# Mutating a minibinder against a glyoxalase-family protein

The site on this target, a glyoxalase/bleomycin resistance protein/dioxygenase from Pseudomonadota, poses a problem of mixed chemistry. Its strands and loops place nonpolar side chains beside charged ones, so a binder has to cover greasy surface without stranding polar groups away from water.

Target sequence: MKYSVSIDVPDLAKGIAFYTDVFGVQEVARPIDVYAVLRGSGGQAFGIIQKPEGSEPAPETDDRRHYTRHWTPVHMDIEVDDFDATLDRLTAAGGTVEQVFDMENRPKTAFCADPFGNGFCLMETRD

Starting 75-residue binder: GLIFKSLFHVIKDGELYFEVTVELDGEEIIVRLYWSEENKKYKRVEGETEDGDYELSEDEIEEVKNSFIEYLLNI

Here is the predicted structure of the unmutated complex.
């Protein structure tokens, strides 16, 4: 089985800036002006593609793209080395920290969102 | 003609390529478009069928690139 992951954003430059500022990802491809591939320090990559607010996500549908925060049945788990510093960068870059779970003797986790309505889970690196 | 089937971005052995599967005149071809971010262009193109390596013409490469762009703009 093969798969790849892409994130829709309303503005590619803002999308790249957010993931770069928060996670230190690097652009590894830009084959057209509205699509890039970003790669984290762990070697995994994801696509990021510009799609306008209100655009049609599929043929013959009443749905439209909206970049407001909403719950979806899919999310990424992002493990980072410096959890607290990453939360600070996330907030400074316009992301949202929705809830932090800081239980004794357990790695920290947080429910977060990017500025474009995509939810993700931030996870502290385990020993 | 050329019929687009799928696209993946792949990182393998330190190289990034787009793997585009197309059908050309009834034959499925896996095309790997190796990207150079430093030069902002493809640095090599490889083709493969079930029979082994397939050498794409420059016109075929351009058709694959165009189908790739069309897919991205329509998803």
């Amino acid at each position: 089985m093969k798969y790849s992951v892409s994130i829709d954003v309303p503005d590619l430059a803002k999308g790249i800036a957010f993931y770069t500022d928060v996670f230190g990802v690097q652009e590894v491809a830009r084959p057209i002006d509205v699509y890039a591939v970003l790669r984290g320090s762990g070697g995994q990559a994801f696509g990021i593609i510009q799609k306008p607010e209100g655009s049609e996500p599929a043929p013959e549908t009443d749905d439209r793209r909206h970049y407001t925060r909403h719950w979806t049945p899919v999310h990424m788990d992002i493990e980072v080395d410096d959890f607290d510093a990453t939360l600070d960068r996330l907030t400074a870059a316009g992301g949202t920290v929705e809830q932090v779970f800081d239980m004794e003797n357990r790695p920290k986790t947080a429910f977060c969102a990017d500025p474009f309505g995509n939810g993700f889970c931030l996870m502290e690196t385990r020993d | 003609g050329l019929i687009f089937k799928s696209l993946f971005h792949v990182i393998k052995d330190g190289e990034l390529y787009f793997e585009v599967t197309v059908e050309l005149d009834g034959e499925e071809i896996i095309v790997r478009l190796y990207w150079s971010e430093e030069n902002k262009k493809y640095k090599r193109v490889e083709g493969e069928t079930e029979d082994g390596d397939y050498e794409l013409s420059e016109d075929e490469i351009e058709e694959v690139k165009n189908s790739f762009i069309e897919y991205l703009l329509n998803i």

All structures and changes in binding were computed, not measured. Each design was built on, and compared with, the best so far, called the working design. Mutations always refer to the binder.

## Design 1: F18L, E19L and I75F

After F18L, E19L and I75F, predicted affinity was far lower. In the binder's second strand, Phe18 had rested on target Ala29, Pro31, Tyr35 and Val37, while Glu19 had formed a salt bridge with target Lys2. The backbone of its terminal Ile75 had hydrogen-bonded to target Arg65. The mutant could not be placed reliably, leaving the cause unresolved, and the mutations were dropped.

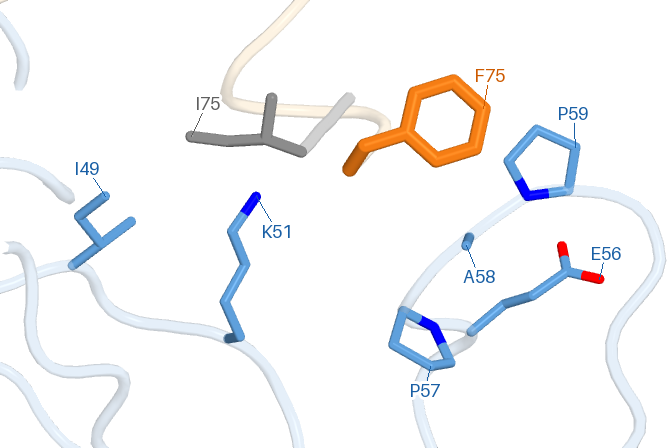
I75F near target Ile49, Lys51 and Pro57, with the old side chain gray, the new one orange and target residues blue. Only one of the repeated predictions is pictured each time, with dashes for its possible hydrogen bonds; only those that persist from model to model count as bonds in the text.

## Design 2: W35L

W35L made predicted binding much weaker. Trp35, in the binder's third strand, had lain against target Ala29, Arg30 and Pro31. No trustworthy complex emerged with leucine, which probably lacked the breadth to cover this stretch. Tryptophan stayed.

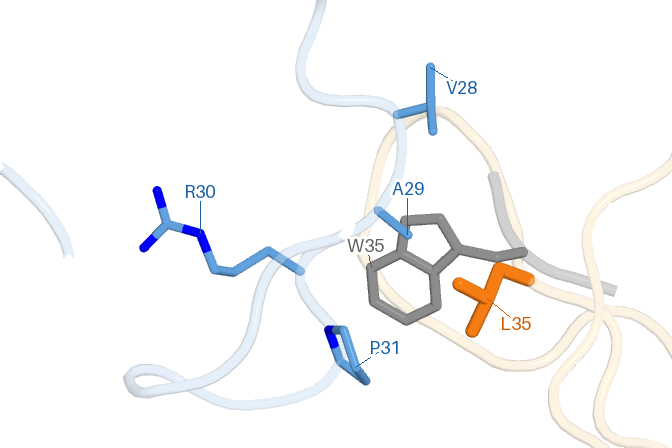
W35L beside target Val28, Ala29, Arg30 and Pro31.

## Design 3: H9F

H9F appeared to improve binding in the model. His9, in the binder's first strand, had touched target Ser4, Val37 and Phe46 and hydrogen-bonded to target Tyr35. Phenylalanine gave up that bond, kept the other contacts and also reached target Ala45 and Gly47. This suggested that nonpolar coverage was worth more here than the hydrogen bond. The mutant became the working design.

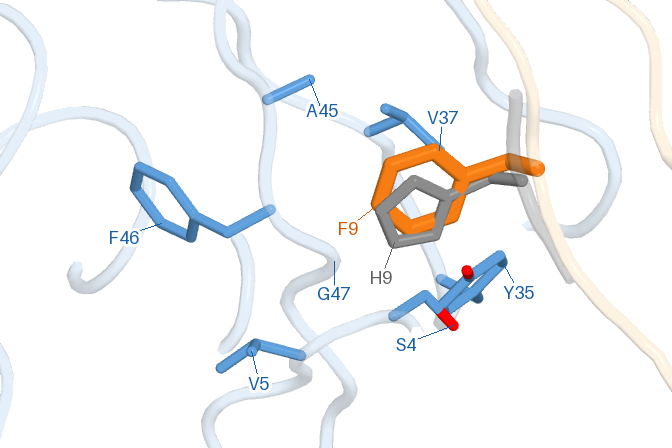
H9F among target Ser4, Tyr35, Val37, Ala45, Phe46 and Gly47.

## Design 4: L73Y

With L73Y introduced, computed affinity held roughly steady. The backbone of Leu73, in the binder's helix, had hydrogen-bonded to target Lys51. Tyrosine instead met target Ile32 and Val34 and bonded to target Asp33, while binder Leu72 lost its hold on target Ile49 and Lys51. Gains and losses may have cancelled, and the mutation was not kept.

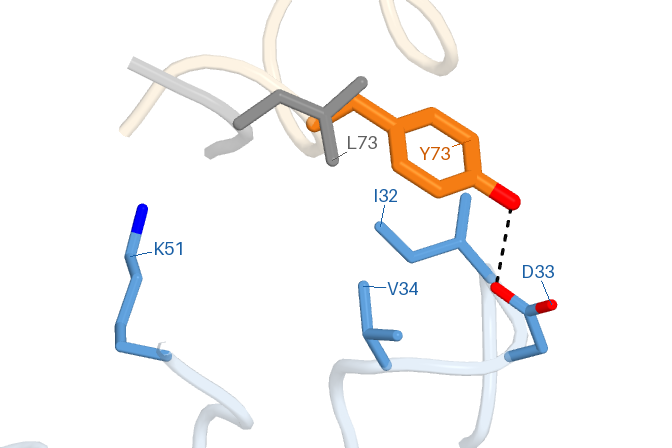
L73Y near target Ile32, Asp33, Val34 and Lys51.

## Design 5: F9M, Y42F and I75M

With F9M, Y42F and I75M in place, the binder was predicted to bind far worse. Binder Met9 gained a backbone bond to target Ser4 but lost packing against Ser4 and Ala45. Binder position 42 only grazed target Pro31, before and after. Binder Met75 traded backbone bonds to target Lys51 and Arg65 for contact with target Tyr35 and Ile49. The salt bridge between binder Lys40 and target Glu27 also vanished. No single mutation could be blamed, and all were discarded.

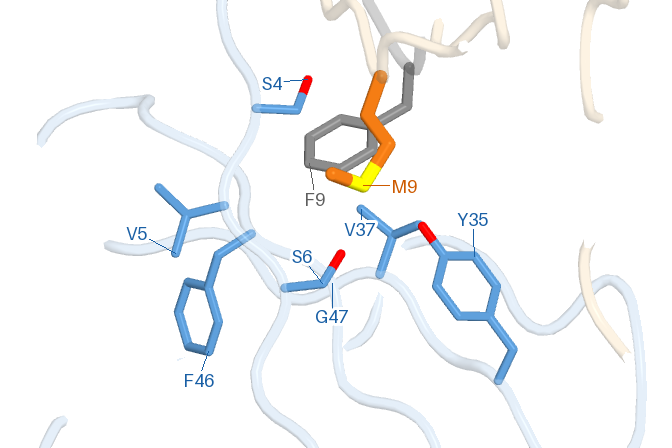
F9M among target Ser4, Val37, Phe46 and Gly47.

## Design 6: W35L and L73K

After W35L and L73K, modelled affinity was much lower. Binder Leu35 held none of tryptophan's contacts steadily, and binder Lys73 merely brushed target Ile32 and Lys51, without the earlier backbone bond. W35L had been costly alone, so it may have sufficed to explain the loss. Neither was kept.

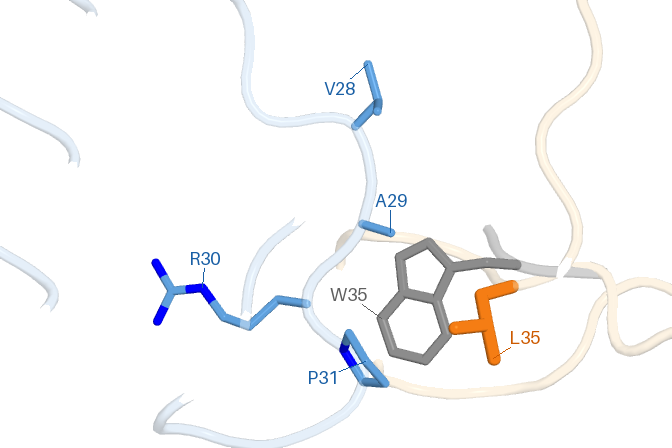
W35L alongside target Ala29, Arg30 and Pro31.

## Design 7: E37D

E37D made predicted binding weaker. Glu37, in a binder loop, had lain along target Glu27, Val28 and Ala29 and hydrogen-bonded to the backbone of target Arg30. Of these contacts aspartate kept only Val28, yet its charge remained close to the like charge of Glu27. The binder's Lys40 salt bridge also broke. Shortening the side chain seemed to sacrifice reach without relieving repulsion, so glutamate stayed.

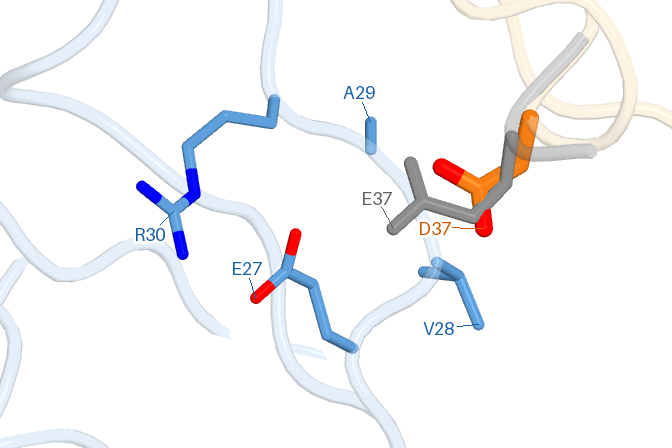
E37D near target Glu27, Val28, Ala29 and Arg30.

## Design 8: F68M and I75Q

F68M and I75Q together appeared to improve computed binding. In the binder's helix, Met68 leaned on target Pro31 as phenylalanine had, and the terminal Gln75 retained the backbone bonds to target Lys51 and Arg65. The contacts did not explain the gain, and neither mutation was tested alone. Both entered the working design.

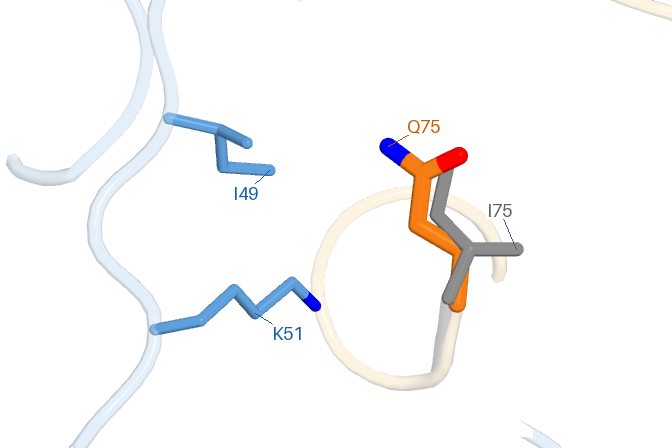
I75Q near target Ile49 and Lys51.

## Design 9: K40R and K41D

With K40R and K41D introduced in the binder's fourth strand, predicted affinity stayed about level. Arg40 did not maintain lysine's salt bridge to target Glu27, and position 41 made no lasting contact in either form. Binder Trp35 gained a hydrogen bond to the backbone of target Val28. The salt bridge was apparently dispensable or compensated for. The working design was unchanged.

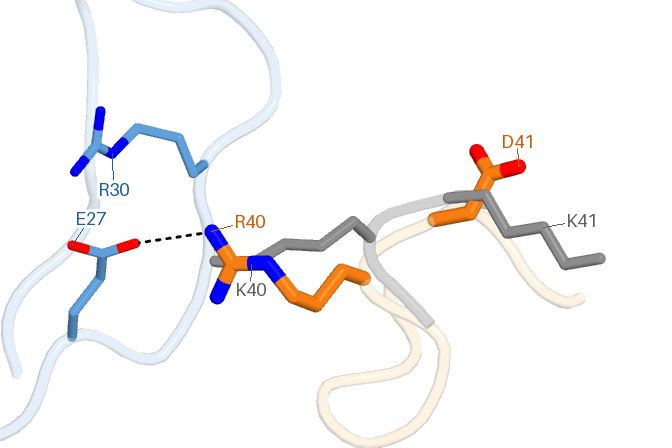
K40R and K41D with target Glu27 and Arg30.

## Design 10: F9N

With F9N in place, the binder was expected to bind worse. Asparagine restored the hydrogen bond to target Tyr35 that histidine had made, but of phenylalanine's packing partners it retained only target Val37. As with histidine, a polar bond seemed a poor substitute for a broad nonpolar ring. Phenylalanine stayed.

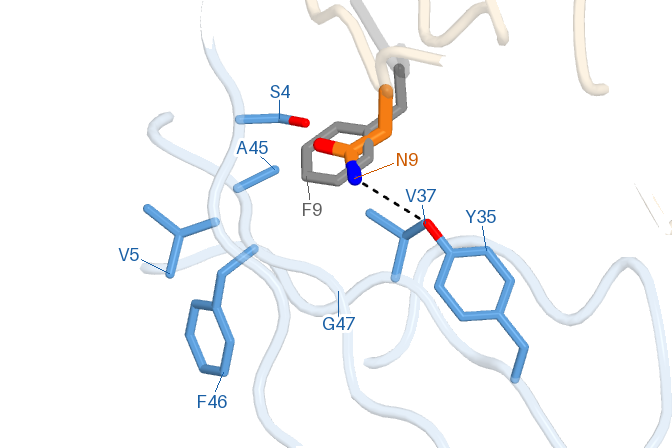
F9N among target Ser4, Tyr35, Val37 and Phe46.

## Design 11: W35L, E37I and L73W

After W35L, E37I and L73W, predicted affinity was far lower. Binder Trp35 and Glu37 had together covered the target from Glu27 to Pro31, while binder Leu73 had touched target Ile32 and bonded to Lys51. The mutant's placement was too uncertain to interpret. Since it included W35L, it said little about the other mutations, and none was retained.

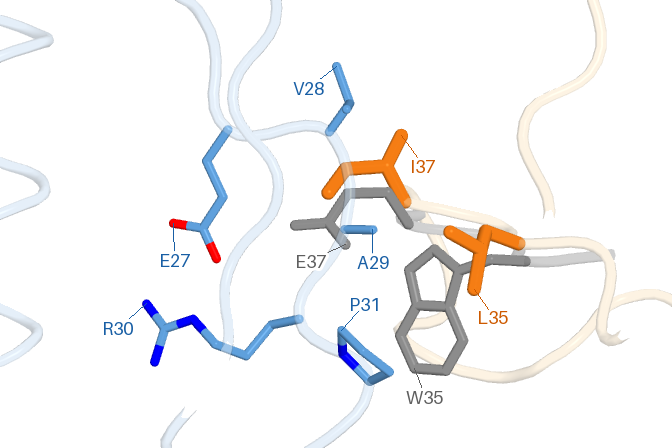
E37I and W35L along the target stretch from Glu27 to Pro31.

## Design 12: I11Y, E19L and L73Y

I11Y, E19L and L73Y made modelled binding weaker. In the binder's first strand, Ile11 had touched target Arg39; tyrosine added a hydrogen bond to it and reached target Val28, Gly43 and Ala45. Binder Tyr73 again engaged target Asp33 and Val34, while binder Leu19 lost the salt bridge to target Lys2. With L73Y about neutral earlier, the missing charge pair was a plausible but unproven cause. The set was dropped.

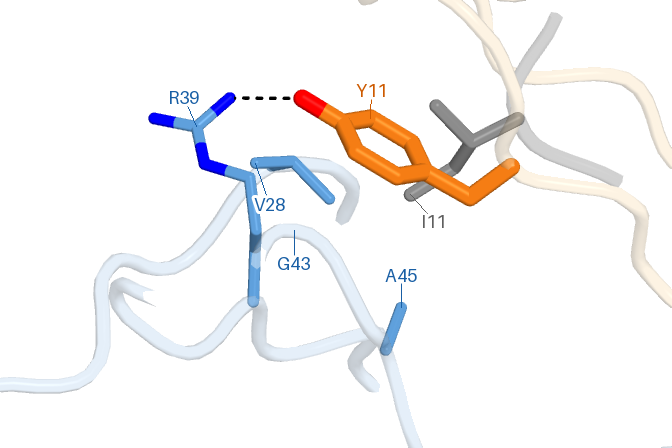
I11Y near target Val28, Arg39, Gly43 and Ala45.

## Design 13: L16S and N74D

L16S and N74D appeared to impair binding in the prediction. Leu16, in the binder's second strand, had covered target Val28, Ala29 and Val37, whereas the small, polar serine made no stable contact. Binder Phe9 shifted toward target Val28 and Ala29, leaving Ser4, Ala45 and Phe46. Binder position 74 only skimmed target Lys51 either way, making L16S the likelier cause. Neither was kept.

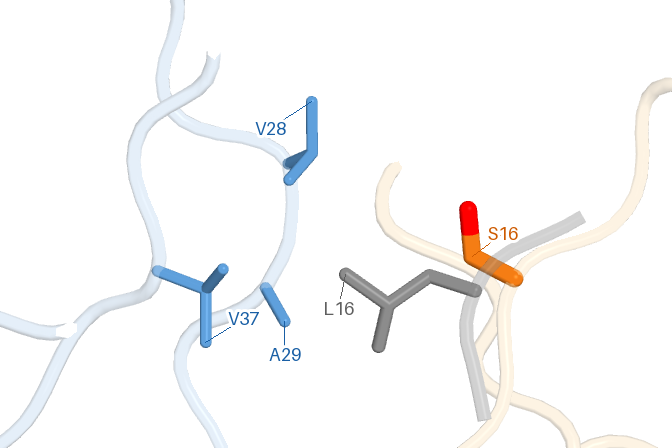
L16S facing target Val28, Ala29 and Val37.

## Design 14: W35Y

With W35Y introduced, computed affinity fell. Tyrosine still touched target Ala29 and hydrogen-bonded to the backbone of Arg30, but no longer lay against Arg30 or Pro31. Together with the leucine result, this suggested that the position needed the full surface of tryptophan's fused rings. Tryptophan stayed.

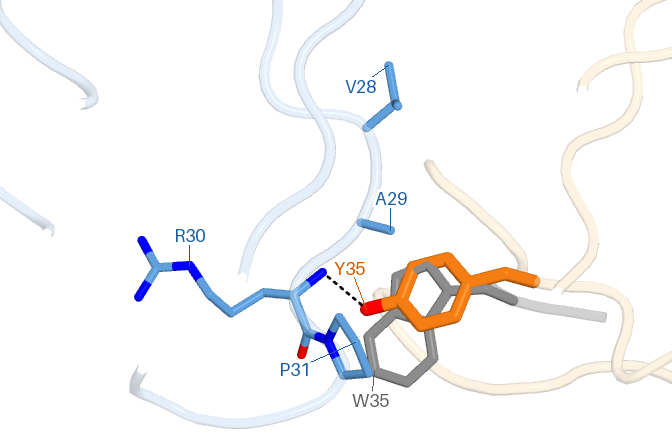
W35Y beside target Ala29, Arg30 and Pro31.

## Design 15: F8L, I11Y and K40R

With F8L, I11Y and K40R in place, the binder was predicted to bind better. Binder Leu8 kept contact with target Lys2 but lost Tyr3, and binder Arg40 again gave up the bridge to target Glu27. Binder Tyr11 hydrogen-bonded to target Arg39 and extended over Gly43 and Ala45. New hydrogen bonds also joined the backbone of binder Phe9 to target Ser4, and binder Trp35 to the backbone of target Val28. These additions may have outweighed the losses, though no mutation was isolated and I11Y had also appeared in the weaker design 12. All three entered the working design.

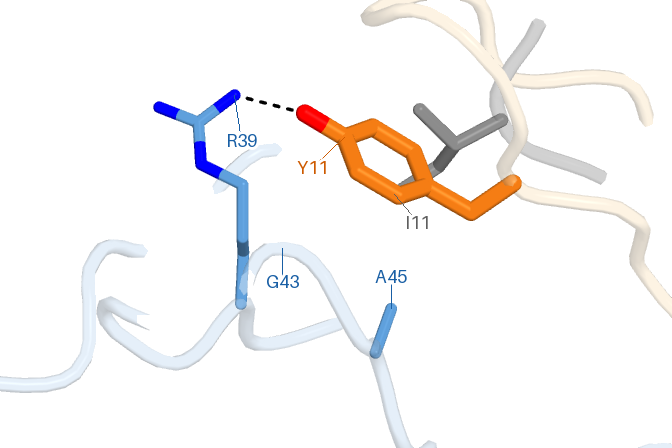
I11Y beside target Arg39, Gly43 and Ala45.

## Design 16: E37W and L72I

After E37W and L72I, predicted affinity was lower. Binder Glu37 had by now formed a salt bridge with target Arg39, which tryptophan forfeited while spreading across target Glu27, Val28 and Ala29. In the binder's helix, Ile72 kept target Ile32 and Tyr35 but lost leucine's contact with Ile49. Binder Tyr11 also left target Gly43 and Ala45. Either mutation could have been responsible, and both were dropped.

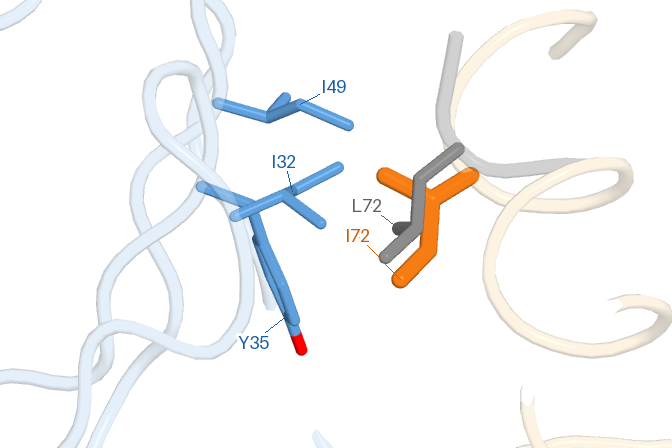
L72I among target Ile32, Tyr35 and Ile49.

## What the target wanted from a binder

Design 15 was the best overall, carrying F8L, H9F, I11Y, K40R, F68M and I75Q. Its interface was modelled with confidence, and its predicted binding was far better than that of the starting binder.

Final sequence: GLIFKSLLFVYKDGELYFEVTVELDGEEIIVRLYWSEENRKYKRVEGETEDGDYELSEDEIEEVKNSMIEYLLNQ

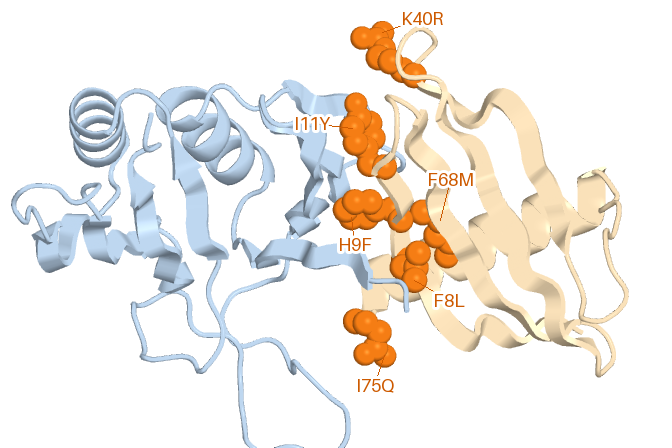
The final complex, with the target pale blue, the binder pale orange and side chains that differ from the start shown as orange spheres.

The predictions most clearly favored large aromatics at two binder positions: Trp35 across target Ala29, Arg30 and Pro31, and Phe9 over target Val37, Ala45, Phe46 and Gly47. Binder Glu37 was preferred to the shorter aspartate.

Evidence from combined mutations was less certain. It supported nonpolar binder residues Leu16 and Phe18 over target Ala29 and Val37, and Leu72 against target Ile32, Tyr35 and Ile49. It was also consistent with keeping binder Glu19 opposite target Lys2, Tyr11 against target Arg39, and Met68 together with Gln75.

The predictions argued against shrinking binder Trp35, putting histidine or asparagine at position 9, or shortening Glu37. At positions 9 and 35, a new hydrogen bond did not make up for lost nonpolar coverage.